The target is an RCK C-terminal domain-containing protein from a Clostridiales bacterium.

Target sequence, possibly a single domain of the protein: MKNNKKAEEESESSGKIIIEVPVCADSQIDNKMLKDIKLPENCLVVSIKRGNKEIIPRGNVLIKSGDILILLVNEKEEALMKERLLNMTGKPII

Starting minibinder sequence: SSDDEELERGAERLAELLRKIMPDMSYEEAREIVRALIKYVRKQYPDISPSEIIEKVKKEIENMKYQR

In silico complex, binder last:
Amino acid sequence: MKNNKKAEEESESSGKIIIEVPVCADSQIDNKMLKDIKLPENCLVVSIKRGNKEIIPRGNVLIKSGDILILLVNEKEEALMKERLLNMTGKPII
Amino acid sequence: SSDDEELERGAERLAELLRKIMPDMSYEEAREIVRALIKYVRKQYPDISPSEIIEKVKKEIENMKYQR
């Protein structure tokens, strides 16, 4: 109930969430190694989904269009992080 | 329930593991990351046991050291 949320409201916003971000064709990160893309600070790659497989996110893995990046981000920064990540993964090279 | 207790004990161990990989991380932050990973694995695999959930999350944490 609302009154019982006092402890959660007092917690420092250290909460973490997982988001899924698809990699679009011709995006800035298509055909780049994971270690070579400049992910935002405080963003961790948990896994990469490619078709039916989960790929270990080693630094030398090439990111491909159609991949889904499984990312761990700060809950407070979710909107900002989604905007930055979508710019990298969804914005075509013009 | 006994499943919840098993998950809680496993989460404590996983937070300790994560802090070994990322020593600058506070225990509170590590626990929140483990909580998010457990929630995600339960969503992806709703029928697996607590021990299987803990093992899957452990692998995800161990893989984080290879991203460089």

Every structure and every effect on binding described here is computed, and none has been measured.

What happens if E32D shortens a glutamate in the binder's second helix, where it rests against the target's loop residues S14 and G15? By the model, the mutant is about as likely to bind as the starting design, which remains the working design. The aspartate keeps target G15 and trades S14 for K16. This spot seems to accept an acidic side chain of either length.

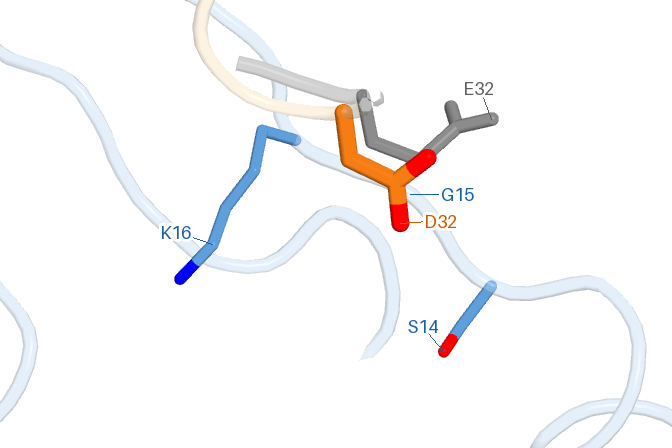
E32D beside target S14, G15 and K16, with the old side chain in gray, the new one in orange and the target's residues in blue. Throughout, dashed lines are the polar contacts of just the one model drawn; the text counts only contacts that most of the models share.

How about Q67N, in the third helix, where the binder's glutamine hydrogen-bonds to the backbone of target V45 and lies against V45 and P57? The model finds this mutant less likely to bind. Asparagine keeps the hydrogen bond, but packs against target L44 instead. Binder Y66 picks up target I56, while binder M22 loses L44 and binder L37 loses V46. Perhaps the shorter amide can reach the same backbone only by disturbing the packing nearby.

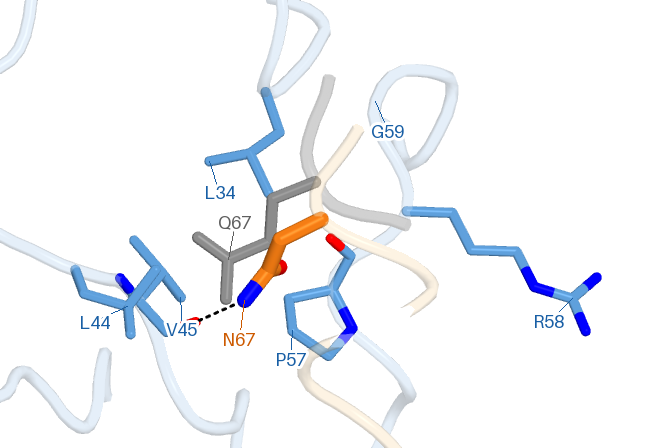
Q67N among target L34, L44, V45, P57, R58 and G59.

Binder Q44, in the second helix, hydrogen-bonds to target K49, so what does Q44E do by adding a negative charge? The predicted likelihood of binding hardly moves, and glutamine stays. The glutamate forms a salt bridge with K49, but it also sits near the target's acidic E20 and E54, and binder Y40 loses its hydrogen bonds to E20 and K49. Those costs may cancel the benefit of the new charge pair.

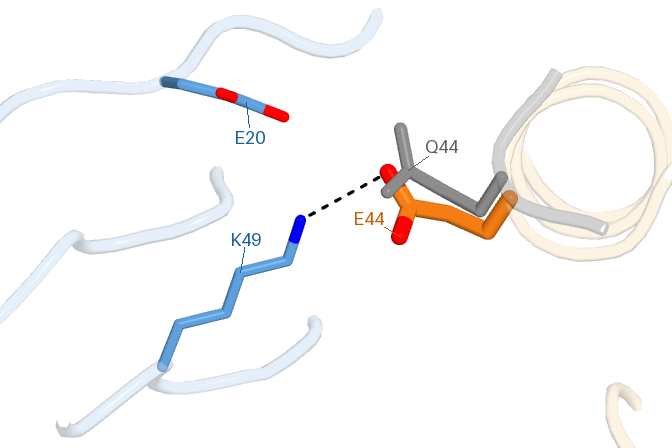
Q44E with target E20 and K49.

What about Y40L, which replaces a second-helix tyrosine that lies on target I18 and I70 and hydrogen-bonds to E20 and K49? This mutant is far less likely to bind, by the model. It cannot be placed on the target with confidence, so there are no new contacts to trust. Tyrosine probably suits this patch because it offers a broad ring to the isoleucines and a hydroxyl to the charged residues beside them. Leucine changes both features at once, so we cannot tell which matters more.

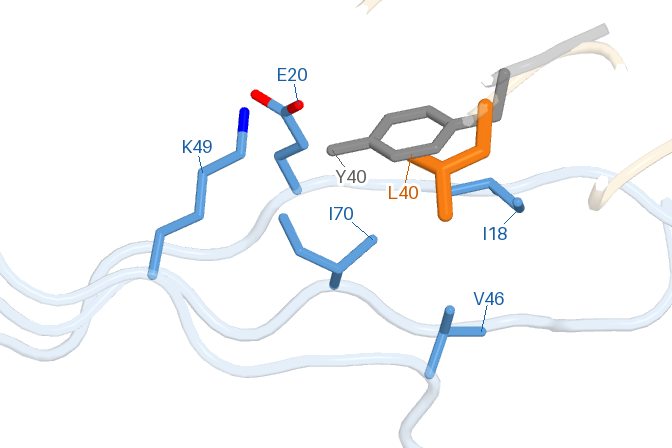
Y40L laid onto the earlier design's pose, with target I18, E20, V46, K49 and I70.

Where does E60F take us, given that this third-helix glutamate touches target V46 and sits close to the like-charged E54? The model makes the mutant far more likely to bind, and it becomes the working design. Phenylalanine packs against target V46 and S47. Binder M64 joins it on V46, and binder N63 hydrogen-bonds to that valine's backbone and moves from I56 to P57. Binder L37 gives up V46, and Y66 loses a backbone hydrogen bond to target G59. The likely gain comes from removing a repulsive charge and covering an oily patch with a nonpolar side chain, though the substitution does not separate the two.

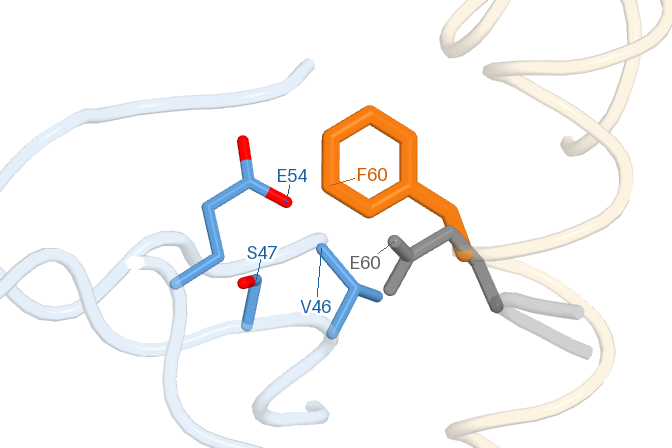
E60F with target V46, S47 and E54.

With F60 in place, what does E32F do to a binder glutamate that now only grazes target S14, G15 and K16? Binding becomes less likely in the model. The ring makes just glancing contact with target S11, S14 and K16. This polar stretch seems to offer a large hydrophobic group little shelter, and the negative charge near the lysine is gone.

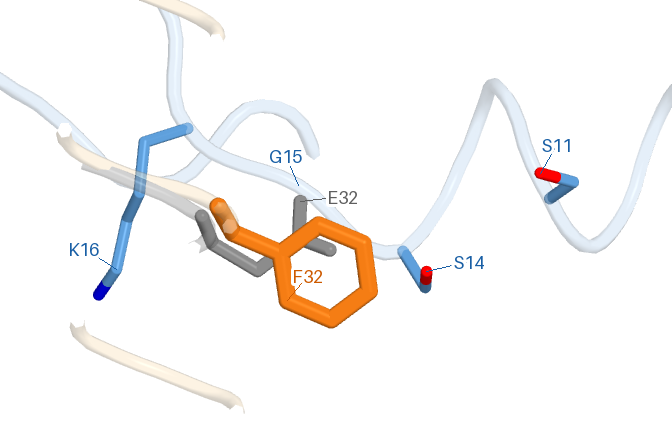
E32F beside target S11, S14, G15 and K16.

Does K43R matter, at a second-helix lysine with no lasting contact with the target? The model sees essentially no difference in the likelihood of binding, and the working design keeps its lysine. Arginine makes no lasting contact either, so one positive charge apparently serves as well as another here.

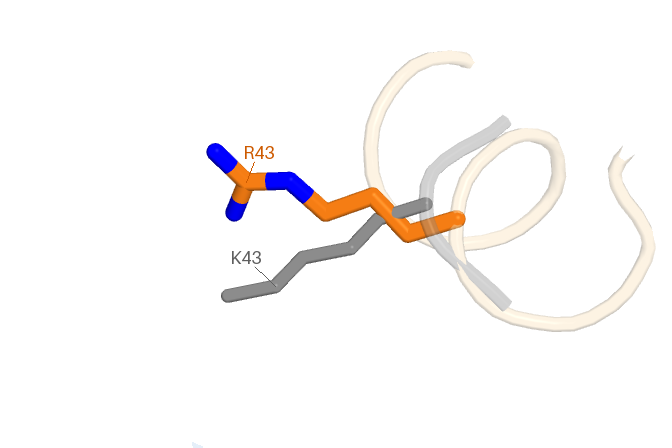
K43R, with no target residue close enough to be drawn.

How does I33F fare, enlarging a second-helix isoleucine that packs against target K16 and L72? The computed chance of binding falls sharply. Phenylalanine keeps L72 but leaves K16 for target L44. Binder L37 shifts from I18 to V46, Y40 stops packing against E20, and N63 loses its hydrogen bond to V46, although N63 regains I56 and Y66 its bond to G59. The ring may be too bulky for this position, changing how the helices sit on the target.

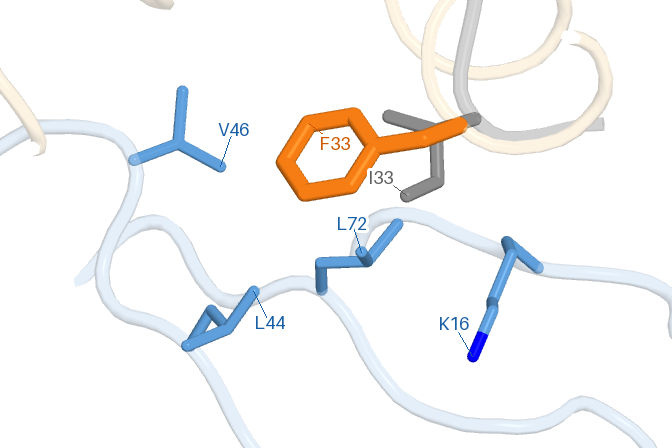
I33F with target K16, L44, V46 and L72.

One helical turn along, binder L37 touches target I18, so what comes of L37M? By the model, the mutant is neither more nor less likely to bind, and leucine is retained. Methionine touches the same isoleucine, and binder N63 adds packing against target V46. A flexible nonpolar side chain of similar size appears to do the same job.

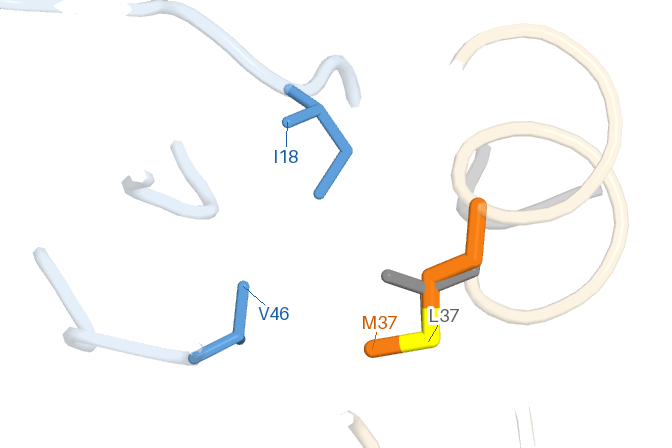
L37M with target I18 and V46.

What if E8R reverses a charge in the binder's first helix, at a position with no persistent target contact? The mutant comes out about as likely to bind in the model, and the substitution is left behind. Arginine finds no partner on the target either, which presumably explains why the sign of the charge matters so little.

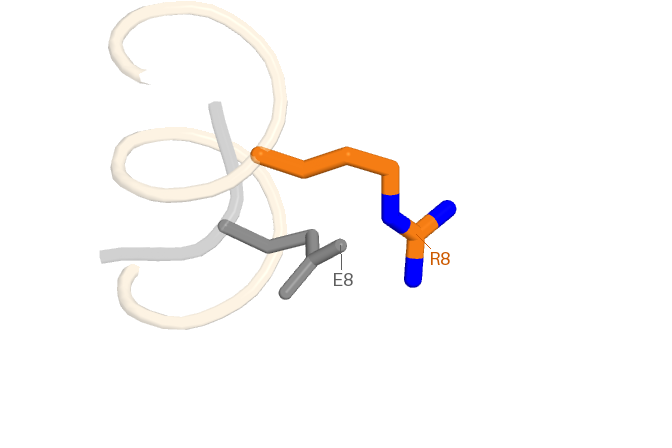
E8R, with no target residue near enough to appear.

What does I33S do, putting a small polar side chain where the binder's isoleucine meets target K16 and L72? This mutant is more likely to bind, by the model, and the working design now carries E60F+I33S. Serine touches only L72. Binder E32 settles against target G15 and K16, and L37 moves from I18 to V46, while E29 loses its salt bridge to K16 and Y40 its hydrogen bond to E20. The contacts alone do not explain the gain. Taken with the phenylalanine result, it suggests that less bulk here lets the helix sit more comfortably.

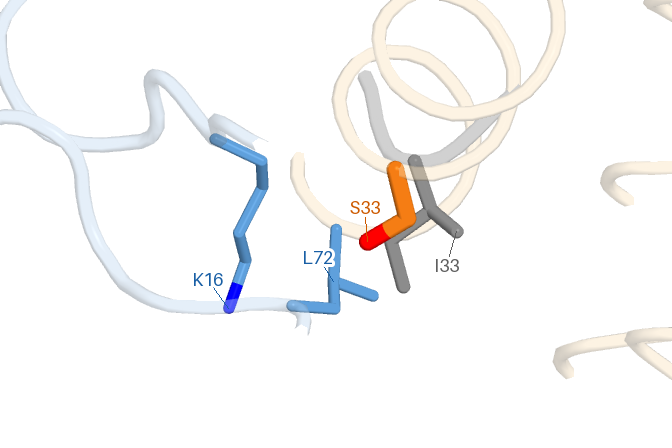
I33S with target K16 and L72.

Now that binder E32 packs against target S14, G15 and K16, what is the effect of E32I? The model judges the mutant less likely to bind. Isoleucine keeps G15 and K16, but binder S33 loses target L72 and binder A36 loses I17, while binder Y45 gains a hydrogen bond to target E54. With aspartate tolerated earlier and both hydrophobic replacements disfavored, the position seems to prefer an acidic, or at least polar, side chain.

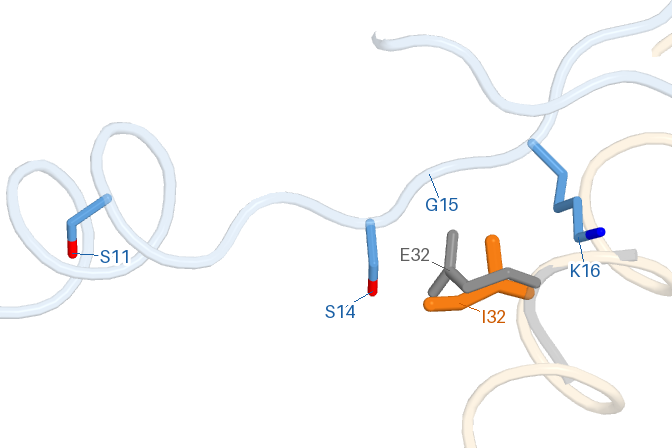
E32I beside target S11, S14, G15 and K16.

Binder S33 touches target L72 and has target K16 nearby, so how does S33D play out? The predicted likelihood of binding drops, and serine stays. Aspartate keeps L72 and forms a salt bridge with K16, and binder E29 regains its own bridge to that lysine. However, binder E32 loses K16 and A36 loses I17. Holding a charge against a leucine may cost more than the bridges repay, which would make a small, neutral residue the better fit.

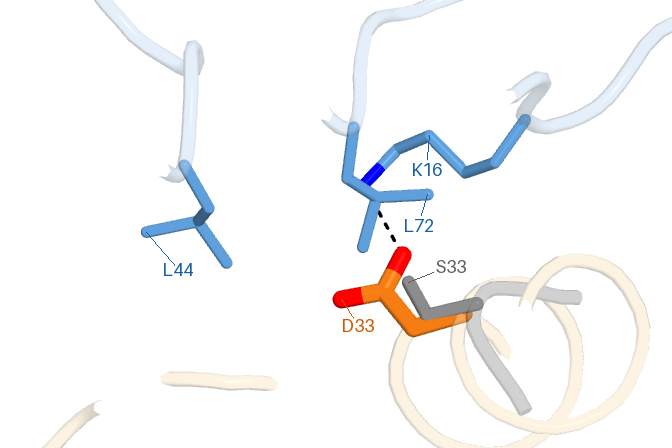
S33D with target K16, L44 and L72.

What follows from K59Q, which removes a charge from a third-helix position that has no regular contact with the target? The modelled chance of binding is much the same, so the working design is unchanged. Glutamine also stays clear of the target. Binder K56 gains a salt bridge with target E54 and binder Y40 loses its hydrogen bond to K49, changes that may offset each other or simply matter little.

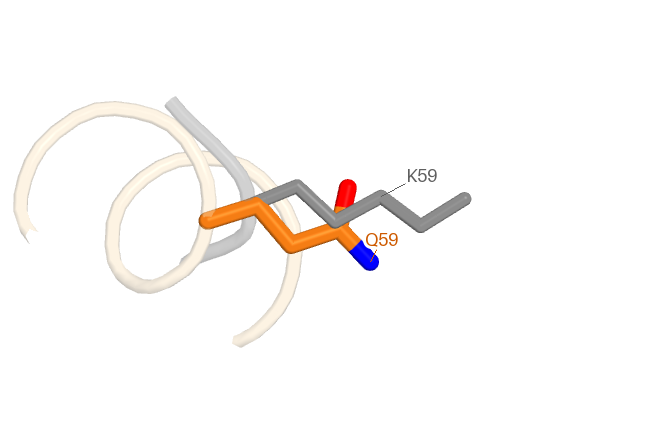
K59Q, with no target residue within drawing range.

What does E8R do now that the binder carries S33, with the first-helix glutamate still making no lasting target contact? Once again the model finds binding about equally likely, and glutamate is kept. Arginine remains out of contact. Elsewhere, binder L37 regains target I18 and Y40 regains E20, while binder N63, Y66 and Q67 lose interactions with target I56, G59 and V45, respectively. Such shifts after a remote substitution caution against reading much into any single contact.

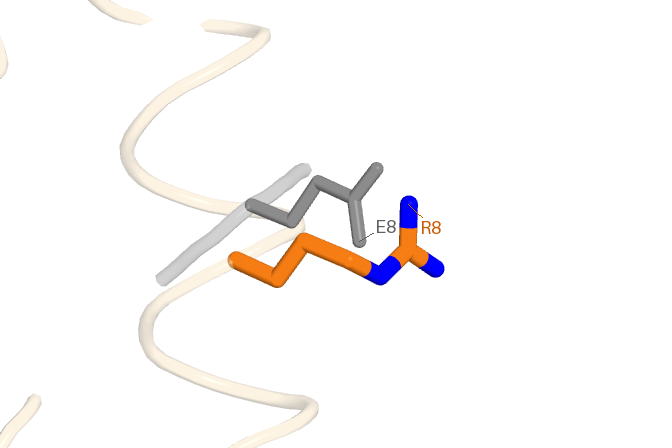
E8R in the S33 design, with no target residue close enough to show.

How does F60V turn out, shrinking the binder's ring that lies across target V46, S47 and E54? The mutant is about as likely to bind, by the model, and phenylalanine remains in the working design. Valine touches only V46. Binder Y40 also reaches V46 but loses its hydrogen bond to K49, M64 moves from V46 to L44, and S33 loses L72. This suggests that the earlier gain at position 60 came from replacing an acid with a nonpolar residue, and that the ring itself is optional.

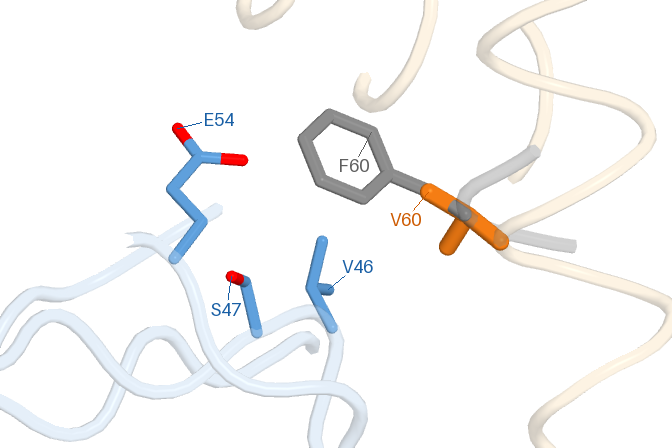
F60V with target V46, S47 and E54.

And what of L37Y, which places an aromatic ring where the binder's leucine now rests on target V46? The model rates this mutant far less likely to bind. Tyrosine spans target I18, V46 and L72, and binder Y40 regains E20, but binder F60 and M64 both lose V46, with M64 moving to L44. The ring probably crowds the third helix off this patch, where the slimmer leucine and methionine leave room.

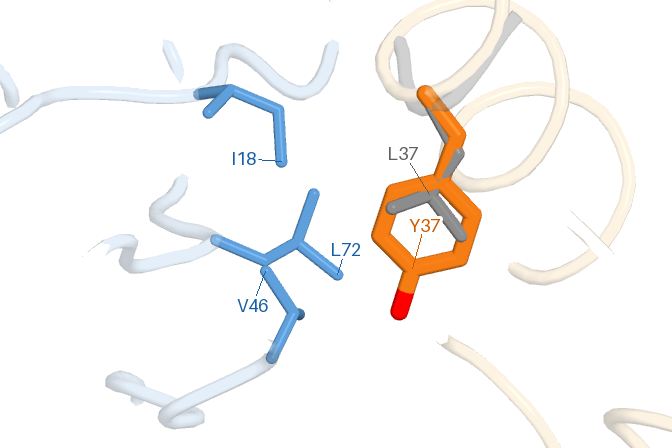
L37Y with target I18, V46 and L72.

The best design overall is E60F+I33S, which the model finds far more likely to bind than the starting design and places on the target with confidence.

Its sequence is: SSDDEELERGAERLAELLRKIMPDMSYEEARESVRALIKYVRKQYPDISPSEIIEKVKKFIENMKYQR

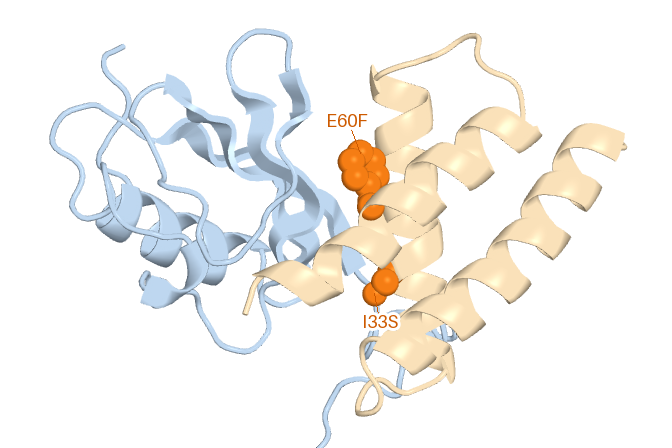
The final complex, with the target in pale blue, the binder in pale orange and the side chains of the E60F+I33S substitutions as orange spheres.

So what does this target want from a binder? The predictions favor nonpolar cover over the strand surface formed by its I18, L44, V46, I70 and L72, with polar partners around the rim. Binder position 40 does best as the tyrosine that lies on I18 and I70 and reaches K49. Position 60 calls for a nonpolar residue on V46, either phenylalanine or valine, while position 37 suits leucine or methionine and position 33 a small, neutral serine. At the rim, the model favors an acidic residue at binder position 32 near the target's S14 to K16, glutamine or glutamate at 44 beside K49, and glutamine at 67 against the backbone of V45. The changes tried at binder positions 8, 43 and 59 make little predicted difference.

The predictions argue against aromatic bulk at binder positions 33 and 37, hydrophobic residues at 32, leucine at 40 and the shorter amide at 67. They also disfavor an acid at 60 near the target's E54, and an aspartate at 33 against its L72, even when that aspartate makes a salt bridge.